Antibody Fv design against a bacterial tetratricopeptide repeat-containing protein

The binder covers a mostly helical surface running from the target's N-terminal helix to its C-terminal helix, together with loops beside them. VH lies over the N-terminal helix and the middle of the site, and VL lies along the C-terminal helix. All structures and binding outcomes here are model predictions, and none comes from an assay.

Target sequence: MDETLTRINEGVQLHHQQGRREAARDLFAQVWEEIGGERGDPLHVCVLAHSMADVQDDVHEELLWDQRALAAADLLTDGRVAQAGVPMSVAALYPSLHLNLGECYRRLGDLDRARECLRQARAGIDALGDDAYGQLIRSGLDRLAQQLG

Starting design: VH: DVQLQESGPSLVKPSQTLSLTCSVTGDSISSDDWSWIRKFPGNRLEYMGYVFILFHIHYNPSLKSRISITRDTSKNQYYLDLNSVTTEDTATYYCANNLPAYWGQGTLVTVSA VL: DIVLTQSPATLSVTPGNSVSLSCRASQSVLKYLHWYQQKSHESPRLLIKAATTRLSGIPSRFSGSGSGTDFTLSINSVETEDFGMYFCQQLFSEYPTFGGGTKLEIK

Computed backbone of the complex, before any changes:
């Protein structure tokens, strides 16, 4: 129902269904400008930055967008999330956000920061549900841990 | 109590699009993860894709050029579209949610001329 | 792709006896291995999640064990209602996969 979230979903569909990463990046960039960038609604900024990170070819750009997503989550409230009809707490966003940062730092060779991200994600792991999404994030954290050895 | 029911055609011609609907009762589709899974003749199960909270979508790589999973929260339904079907797509199709812990009854779709 | 190999393909058993069903992963899936039962003309039912955790309502004669690459579903004192297909499934990778199944049949 939220018009901005609907447009972000269109970009996600372009990426995943059609493999059109550049078209998805262009749509996300347009939405980013329209919401006022980092000073936009924290929910829109968080979801958009997370989605934009997924369509980057350069890990440095991916890291930048994931950092923006994390910063936006710090400004987000459970009330705003509920108003948007998203059935999760703000706390439940953090394991995924730290997982993405940790994967970026691992790929960049900064293993100390990657391990810190893993610790941060695991500290918040109880906010995840016992569903497929929660399993996806939990298994992703365990994969990251294995890779960091 | 969550209940899932698949509906759609039981016969589709090759090269057409297979379109199925999952109707959900007892829970909102915006409150959990939803997926499509199919069972081929010979009892092989295959994940087709998941739709997660906040637009996280994971499609089976072998299907990702042909598959679309969408939803309509006002009707509490989600949908499967599989383009350009062949006889190899003949299977029983299930919608499911959670881990998945809840499965629909399944609907047999035959792809035949 | 993580391949799950289930053995045996068919397991014949007299009710009252105990059986073990094997699932082998092509690479470690840690504990992220689930067991499903599907009886004839029914939908799959989740029995065991995370290798060892039995779901509410599942009889205590079902148990799961293993980690990494080798997993076992055990059924103590098989009952006639237990016959059907059993599938393992991994949810460790971003792309989940199922094993080929074991058919548990009478005698």
């Amino acid at each position: 129902m939220d018009e901005t979230l609907t447009r972000i979903n269109e970009g996600v569909q372009l990426h995943h269904q059609q493999g059109r990463r550049e078209a998805a990046r262009d749509l996300f960039a347009q939405v980013w400008e329209e919401i006022g960038g980092e000073r936009g609604d924290p929910l829109h900024v968080c979801v958009l930055a997370h989605s934009m990170a997924d369509v980057q070819d350069d890990v440095h750009e991916e890291l930048l967008w994931d950092q923006r997503a994390l910063a936006a989550a710090d400004l987000l409230t459970d009330g705003r999330v509920a108003q948007a009809g998203v059935p999760m707490s703000v706390a439940a966003l953090y394991p995924s956000l730290h997982l993405n940062l940790g994967e970026c730092y691992r790929r960049l060779g900064d293993l100390d920061r990657a391990r810190e991200c893993l610790r941060q994600a695991r500290a918040g792991i109880d906010a995840l549900g016992d569903d497929a999404y929660g399993q996806l994030i939990r298994s992703g954290l365990d994969r990251l841990a294995q890779q960091l050895g | 109590d969550v209940q899932l029911q698949e509906s759609g055609p039981s016969l589709v011609k090759p090269s057409q699009t297979l379109s199925l609907t999952c109707s959900v009762t007892g829970d909102s589709i915006s409150s959990d993860d939803w997926s499509w899974i199919r069972k081929f003749p010979g009892n092989r199960l295959e994940y087709m894709g998941y739709v997660f909270i906040l637009f996280h979508i994971h499609y089976n790589p072998s299907l990702k050029s042909r598959i679309s999973i969408t939803r309509d929260t006002s009707k509490n339904q989600y949908y499967l579209d599989l383009n350009s079907v062949t006889t190899e797509d003949t299977a029983t199709y299930y919608c499911a949610n959670n881990l998945p812990a809840y499965w629909g009854q399944g609907t047999l779709v035959t792809v035949s001329a | 792709d993580i391949v799950l190999t289930q053995s045996p393909a068919t397991l014949s058993v007299t009710p009252g006896n105990s059986v073990s069903l094997s699932c082998r992963a092509s690479q470690s899936v840690l504990k992220y291995l689930h067991w499903y039962q599907q009886k004839s003309h029914e939908s799959p039912r989740l029995l065991i999640k995370a290798a060892t955790t039995r779901l509410s309502g599942i009889p205590s004669r079902f148990s799961g064990s293993g980690s990494g690459t080798d997993f076992t579903l055990s059924i103590n004192s098989v009952e006639t209602e237990d016959f059907g297909m059993y599938f393992c499934q991994q949810l460790f990778s971003e792309y989940p996969t199922f094993g080929g199944g074991t058919k548990l049949e009478i005698k």

Numbering is sequential along each chain rather than by an antibody scheme. Binder residues are marked VH or VL, and unmarked residues belong to the target. Each variant is compared with the template, the best design so far, which is initially the starting design.

Variant 1. The change is VH serine 31 to asparagine, in CDR-H1, where the serine rests against Pro87. It is predicted to be harmless, and the template stays. Asparagine touches the same proline and finds no new partner, so either small polar side chain seems to serve.

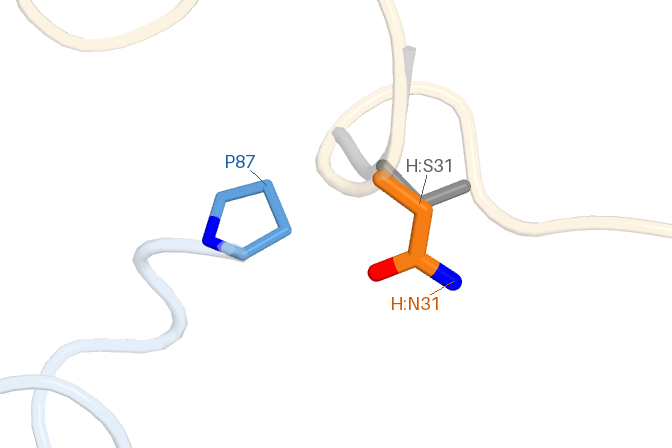
VH serine 31 to asparagine beside Pro87, with the old side chain in gray, the new one in orange and target residues in blue. Throughout, dashed lines are the polar contacts of just the one model drawn; the discussion ignores those that don't recur across predictions.

Variant 2. VH phenylalanine 55 to glycine alters a CDR-H2 residue that packs against Leu5, Asn9, Val12 and Val47. The change is predicted to be very harmful and is dropped. The model cannot place this variant with confidence, so its contacts are unknown. Glycine probably leaves a largely hydrophobic patch uncovered and may also loosen the loop.

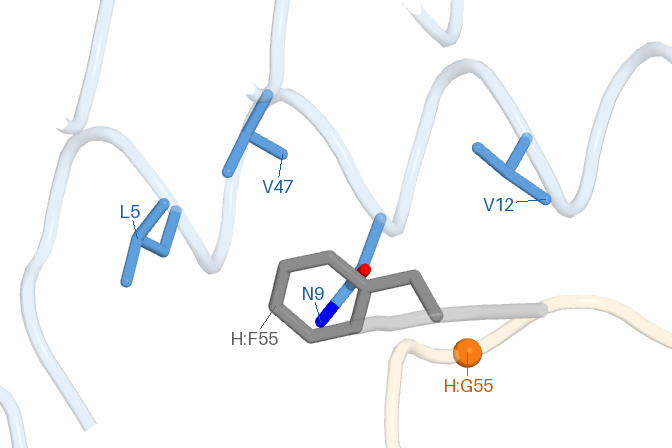
VH phenylalanine 55 to glycine, with Leu5, Asn9, Val12 and Val47.

Variant 3. VH histidine 56 to glutamate replaces a ring that packs against His50 and hydrogen-bonds to it. This is predicted to be harmless, with no gain to carry forward. Glutamate keeps a hydrogen bond to His50, which may be enough, although it loses the packing and brings a negative charge near Asp54.

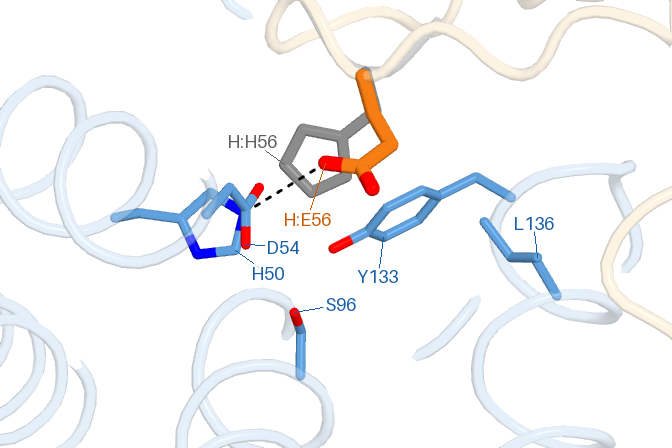
VH histidine 56 to glutamate, with His50, Asp54 and Tyr133.

Variant 4. VH isoleucine 53, which lies against Met88, changes to leucine. The swap is predicted to be neutral and is not kept. Leucine touches both Met88 and Tyr133, while VH Asp33 loses its packing on Tyr133 and its hydrogen bond to that residue's backbone. Gain and loss may offset each other.

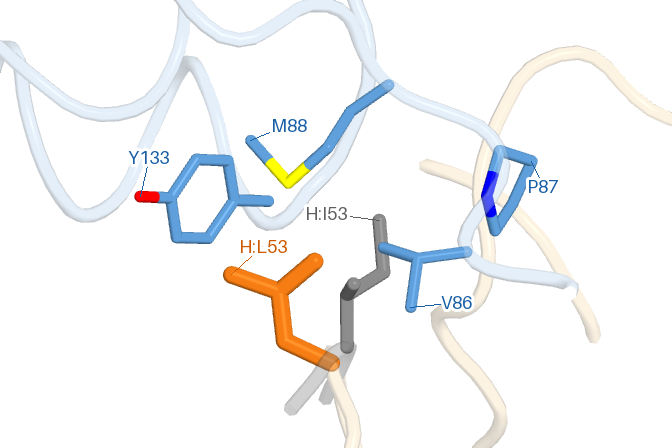
VH isoleucine 53 to leucine, with Met88 and Tyr133.

Variant 5. In CDR-L1, VL leucine 30 to arginine changes a residue touching Asp142 and Gln146. The prediction is that it is harmless, and the template stands. Arginine lies against Asp142 without forming a salt bridge, and the Gln146 contact goes. Nearby, VL Tyr32 loses its hydrogen bond to the Arg138 backbone. Proximity to an opposite charge apparently brings no net benefit here.

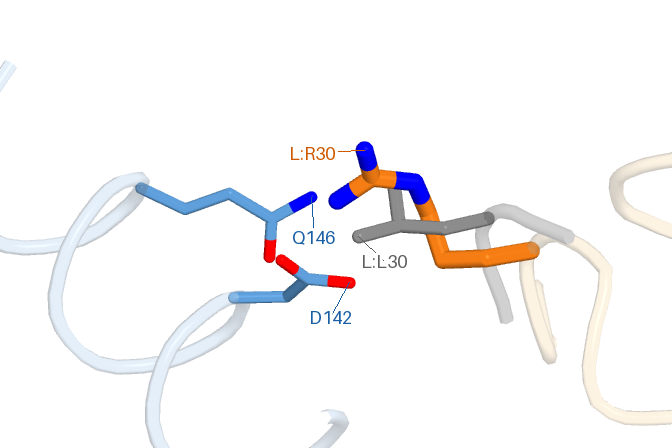
VL leucine 30 to arginine, with Asp142 and Gln146.

Variant 6. VL valine 29 to isoleucine changes a CDR-L1 residue with no steady target contact. It is predicted to be helpful, and this variant becomes the template. Isoleucine makes no steady contact either, but VH Leu99 now packs against Asp131 and VL Leu91 against Leu136. The extra methylene may adjust how the loops sit, though the contacts do not establish a cause.

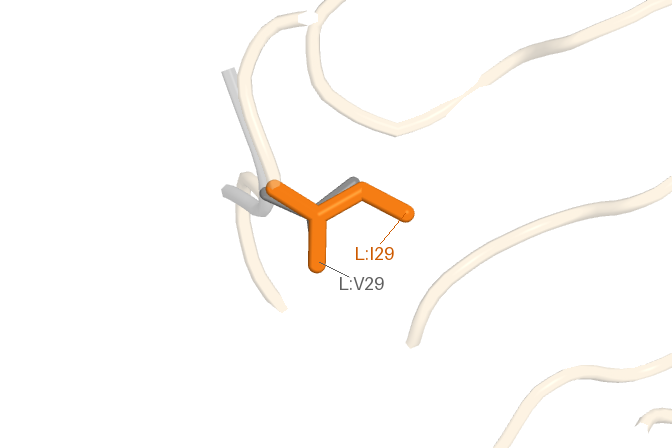
VL valine 29 to isoleucine, with no target residue close enough to be drawn.

Variant 7. The change is VH phenylalanine 52 to threonine, where the ring covers Ala132, Tyr133 and Leu136. It is predicted to be harmful and is discarded. Threonine reaches only Tyr133, and VH Tyr50 and VL Leu91 also lose touch with Ala132. A short polar side chain is probably too small to cover this hydrophobic center of the site.

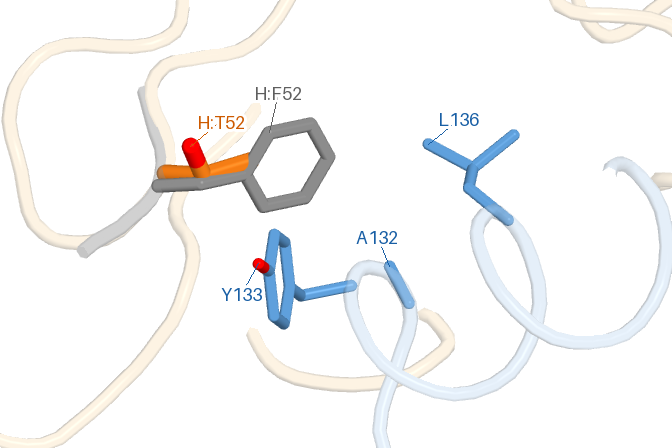
VH phenylalanine 52 to threonine, with Ala132, Tyr133 and Leu136.

Variant 8. VL phenylalanine 92 to leucine falls in CDR-L3. The phenylalanine packs against Arg143, and its backbone hydrogen-bonds to Ser139 and Arg143. This change is predicted to be harmful, so phenylalanine stays. Leucine preserves the backbone bonds but loses the packing, suggesting that a flat aromatic face suits the arginine better than a smaller aliphatic group does.

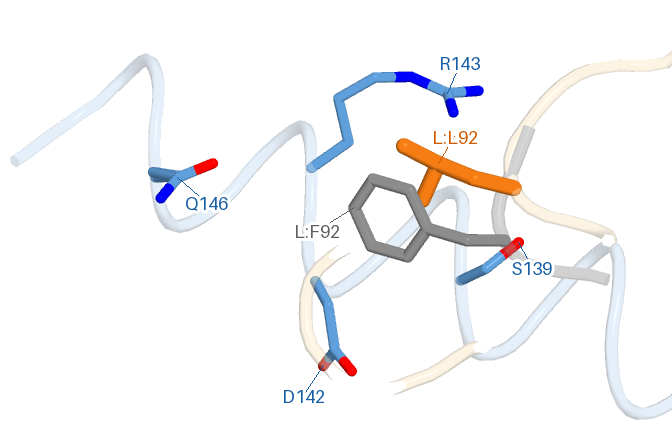
VL phenylalanine 92 to leucine, with Ser139 and Arg143.

Variant 9. VH tyrosine 59, which hydrogen-bonds to Gln13 and touches His16 in the template, changes to leucine. The result is predicted to be harmless, and the template is retained. Leucine gives up the hydrogen bond but packs against His16 and Gln17, while VH His58 picks up Leu136. The bond to Gln13 appears dispensable.

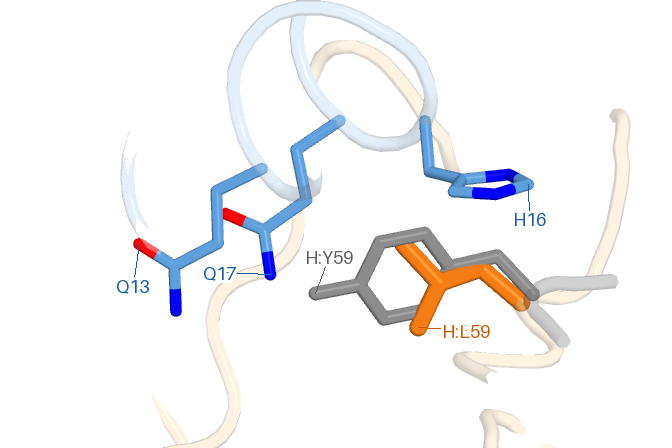
VH tyrosine 59 to leucine, with Gln13, His16 and Gln17.

Variant 10. VL serine 28 to alanine removes the hydroxyl from a residue with no steady target contact. Predicted to be neutral, it is not adopted. Alanine likewise has no steady partner. VL Leu91 loses its contact with Leu136, so that contact alone is unlikely to explain variant 6.

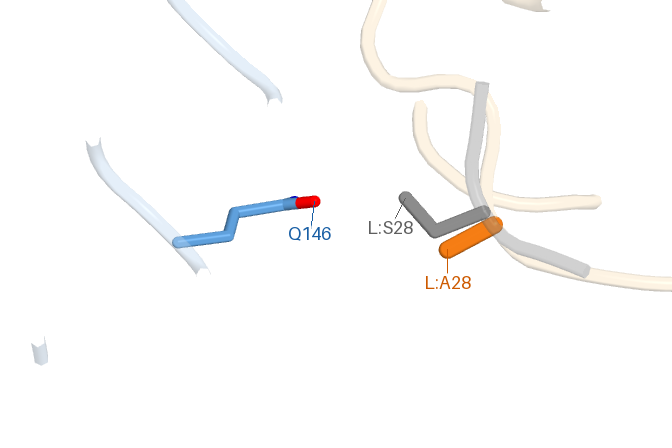
VL serine 28 to alanine, with Gln146.

Variant 11. VH phenylalanine 55 to glycine is now made on the template carrying VL Ile29, where the ring touches Met1, Leu5 and Asn9. Again it is predicted to be very harmful and is dropped. Glycine only grazes Asn9 and Val12, VH Leu54 loses Val47, and VH Ile57 loses Val12. The ring seems to anchor its neighbors in CDR-H2 as well as covering the helix itself.

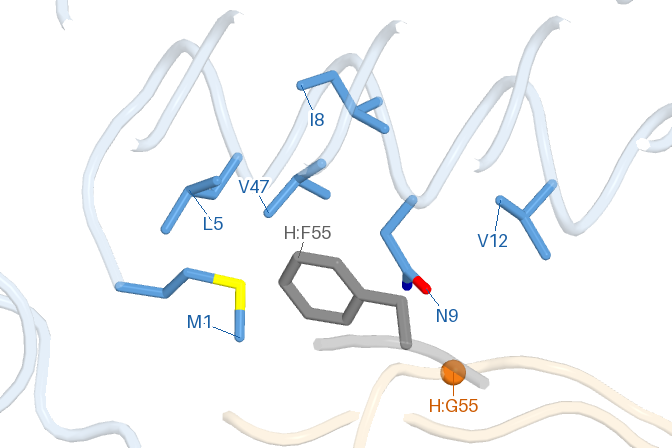
VH phenylalanine 55 to glycine, with Met1, Leu5, Asn9 and Val12.

Variant 12. The change is VH isoleucine 57 to tyrosine. Isoleucine packs against Val12 and His16, with a backbone hydrogen bond to the latter. The model predicts a harmless change, leaving the template in place. Tyrosine keeps the packing and hydrogen-bonds to Asn9 and Gln13, but the backbone bond goes, as does the bond from VH Tyr59 to Gln13. The new polar contacts may simply replace the old ones.

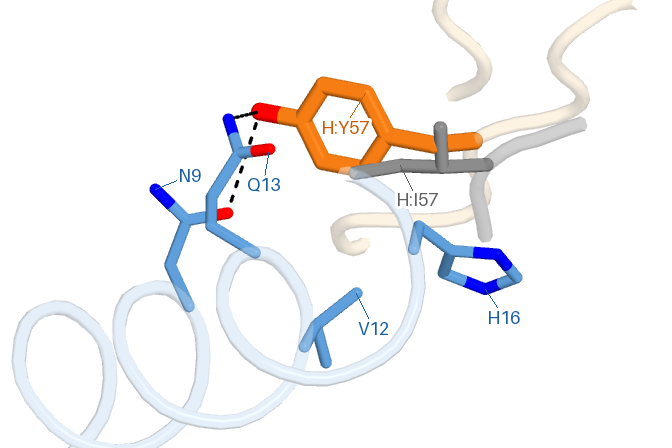
VH isoleucine 57 to tyrosine, with Asn9, Val12, Gln13 and His16.

Variant 13. VL tyrosine 32 to glutamine replaces a CDR-L1 ring that packs against Gln135, Arg138, Ser139 and Asp142. The tyrosine also hydrogen-bonds to Asp142 and the Arg138 backbone. The change is predicted to be very harmful and is set aside. Glutamine hydrogen-bonds to Gln135 and Asp142 but loses the packing, so polar contacts alone appear unable to replace the ring.

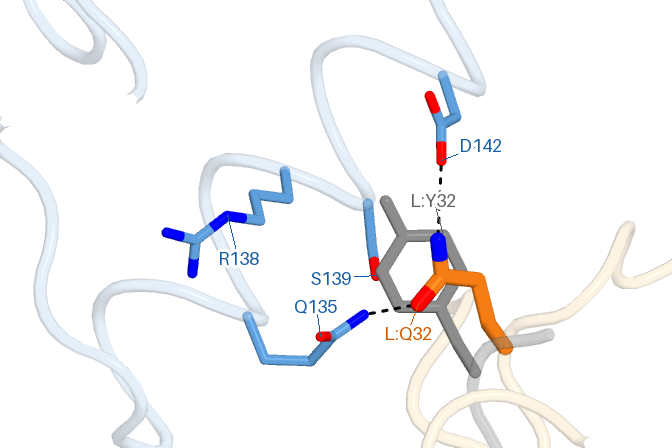
VL tyrosine 32 to glutamine, with Gln135, Arg138, Ser139 and Asp142.

Variant 14. VL tyrosine 32 to phenylalanine keeps the ring that lies along the C-terminal helix and removes the hydroxyl that bonds to Asp142 and the Arg138 backbone. This too is predicted to be very harmful, and tyrosine stays. No reliable binding arrangement emerges, so there are no contacts to compare. Together with variant 13, the result suggests that this polar stretch needs both ring and hydroxyl.

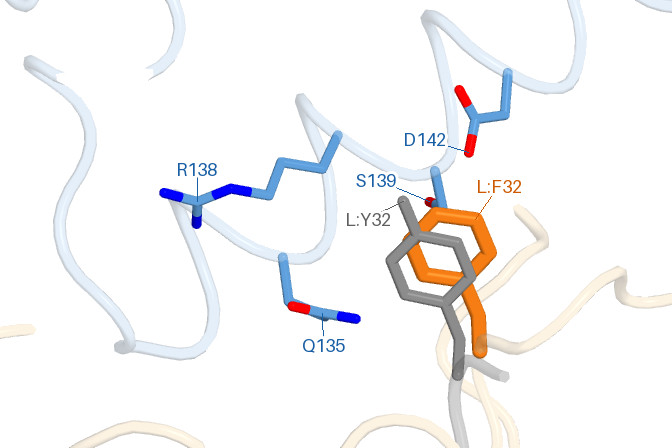
VL tyrosine 32 to phenylalanine, with Gln135, Arg138, Ser139 and Asp142.

Variant 15. VH aspartate 32 to lysine reverses the charge of a CDR-H1 residue that only brushes Pro87. It is predicted to be harmless but no improvement, and is not kept. Lysine packs against Pro87 and forms a salt bridge with Asp131. Contacts elsewhere with Asp131, Ala132 and Leu136 are lost, which may cancel the benefit of the charge pair.

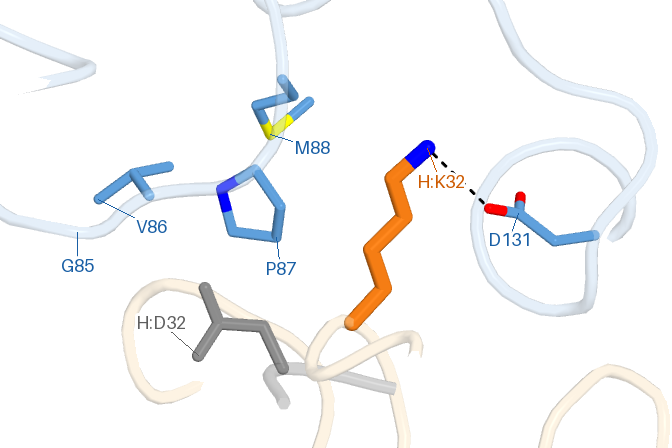
VH aspartate 32 to lysine, with Pro87 and Asp131.

Variant 16. VL phenylalanine 92 to tryptophan changes the residue that packs against Arg143 and bonds through its backbone to Ser139 and Arg143. The change is predicted to be helpful and enters the template. Tryptophan keeps the backbone bonds and spreads across Ser139, Asp142, Arg143 and Gln146. Broader coverage of the helix is the likely reason, consistent with the order at this position: leucine below phenylalanine, and phenylalanine below tryptophan.

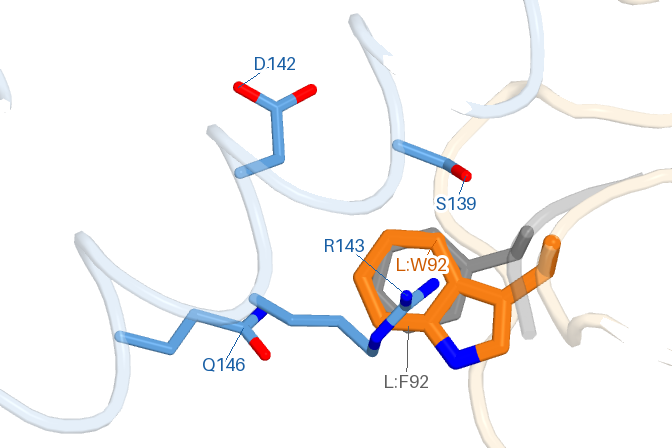
VL phenylalanine 92 to tryptophan, with Ser139, Asp142, Arg143 and Gln146.

The best design overall is variant 16, which carries VL valine 29 to isoleucine and VL phenylalanine 92 to tryptophan. It is predicted to bind much better than the starting design, with moderate confidence in the modelled interface.

Final design: VH: DVQLQESGPSLVKPSQTLSLTCSVTGDSISSDDWSWIRKFPGNRLEYMGYVFILFHIHYNPSLKSRISITRDTSKNQYYLDLNSVTTEDTATYYCANNLPAYWGQGTLVTVSA VL: DIVLTQSPATLSVTPGNSVSLSCRASQSILKYLHWYQQKSHESPRLLIKAATTRLSGIPSRFSGSGSGTDFTLSINSVETEDFGMYFCQQLWSEYPTFGGGTKLEIK

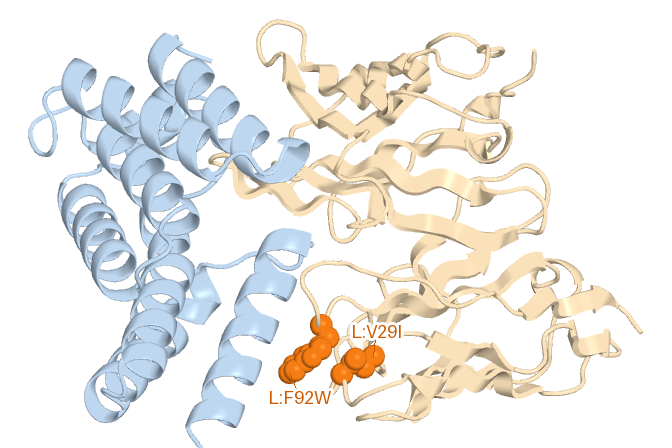
The final complex, with the target in pale blue, the binder in pale orange and the side chains that differ from the start as orange spheres.

Against this target, the predictions favor aromatic side chains at the positions that carry the interface. VH Phe55 covers the N-terminal helix around Leu5 and Val12, and VH Phe52 covers Ala132, Tyr133 and Leu136. On the C-terminal helix, VL Tyr32 supplies both a ring and a hydroxyl near Asp142, and VL Trp92 lays a broad face across Arg143 and its neighbors. Isoleucine is also favored over valine at VL 29, apparently for an indirect reason.

The changes tried at VH 31, 32, 53, 56, 57 and 59 and at VL 28 and 30 are tolerated, but their new hydrogen bonds and charges bring no predicted gain. The changes to avoid are those that shrink the aromatic anchors or strip the hydroxyl from VL Tyr32.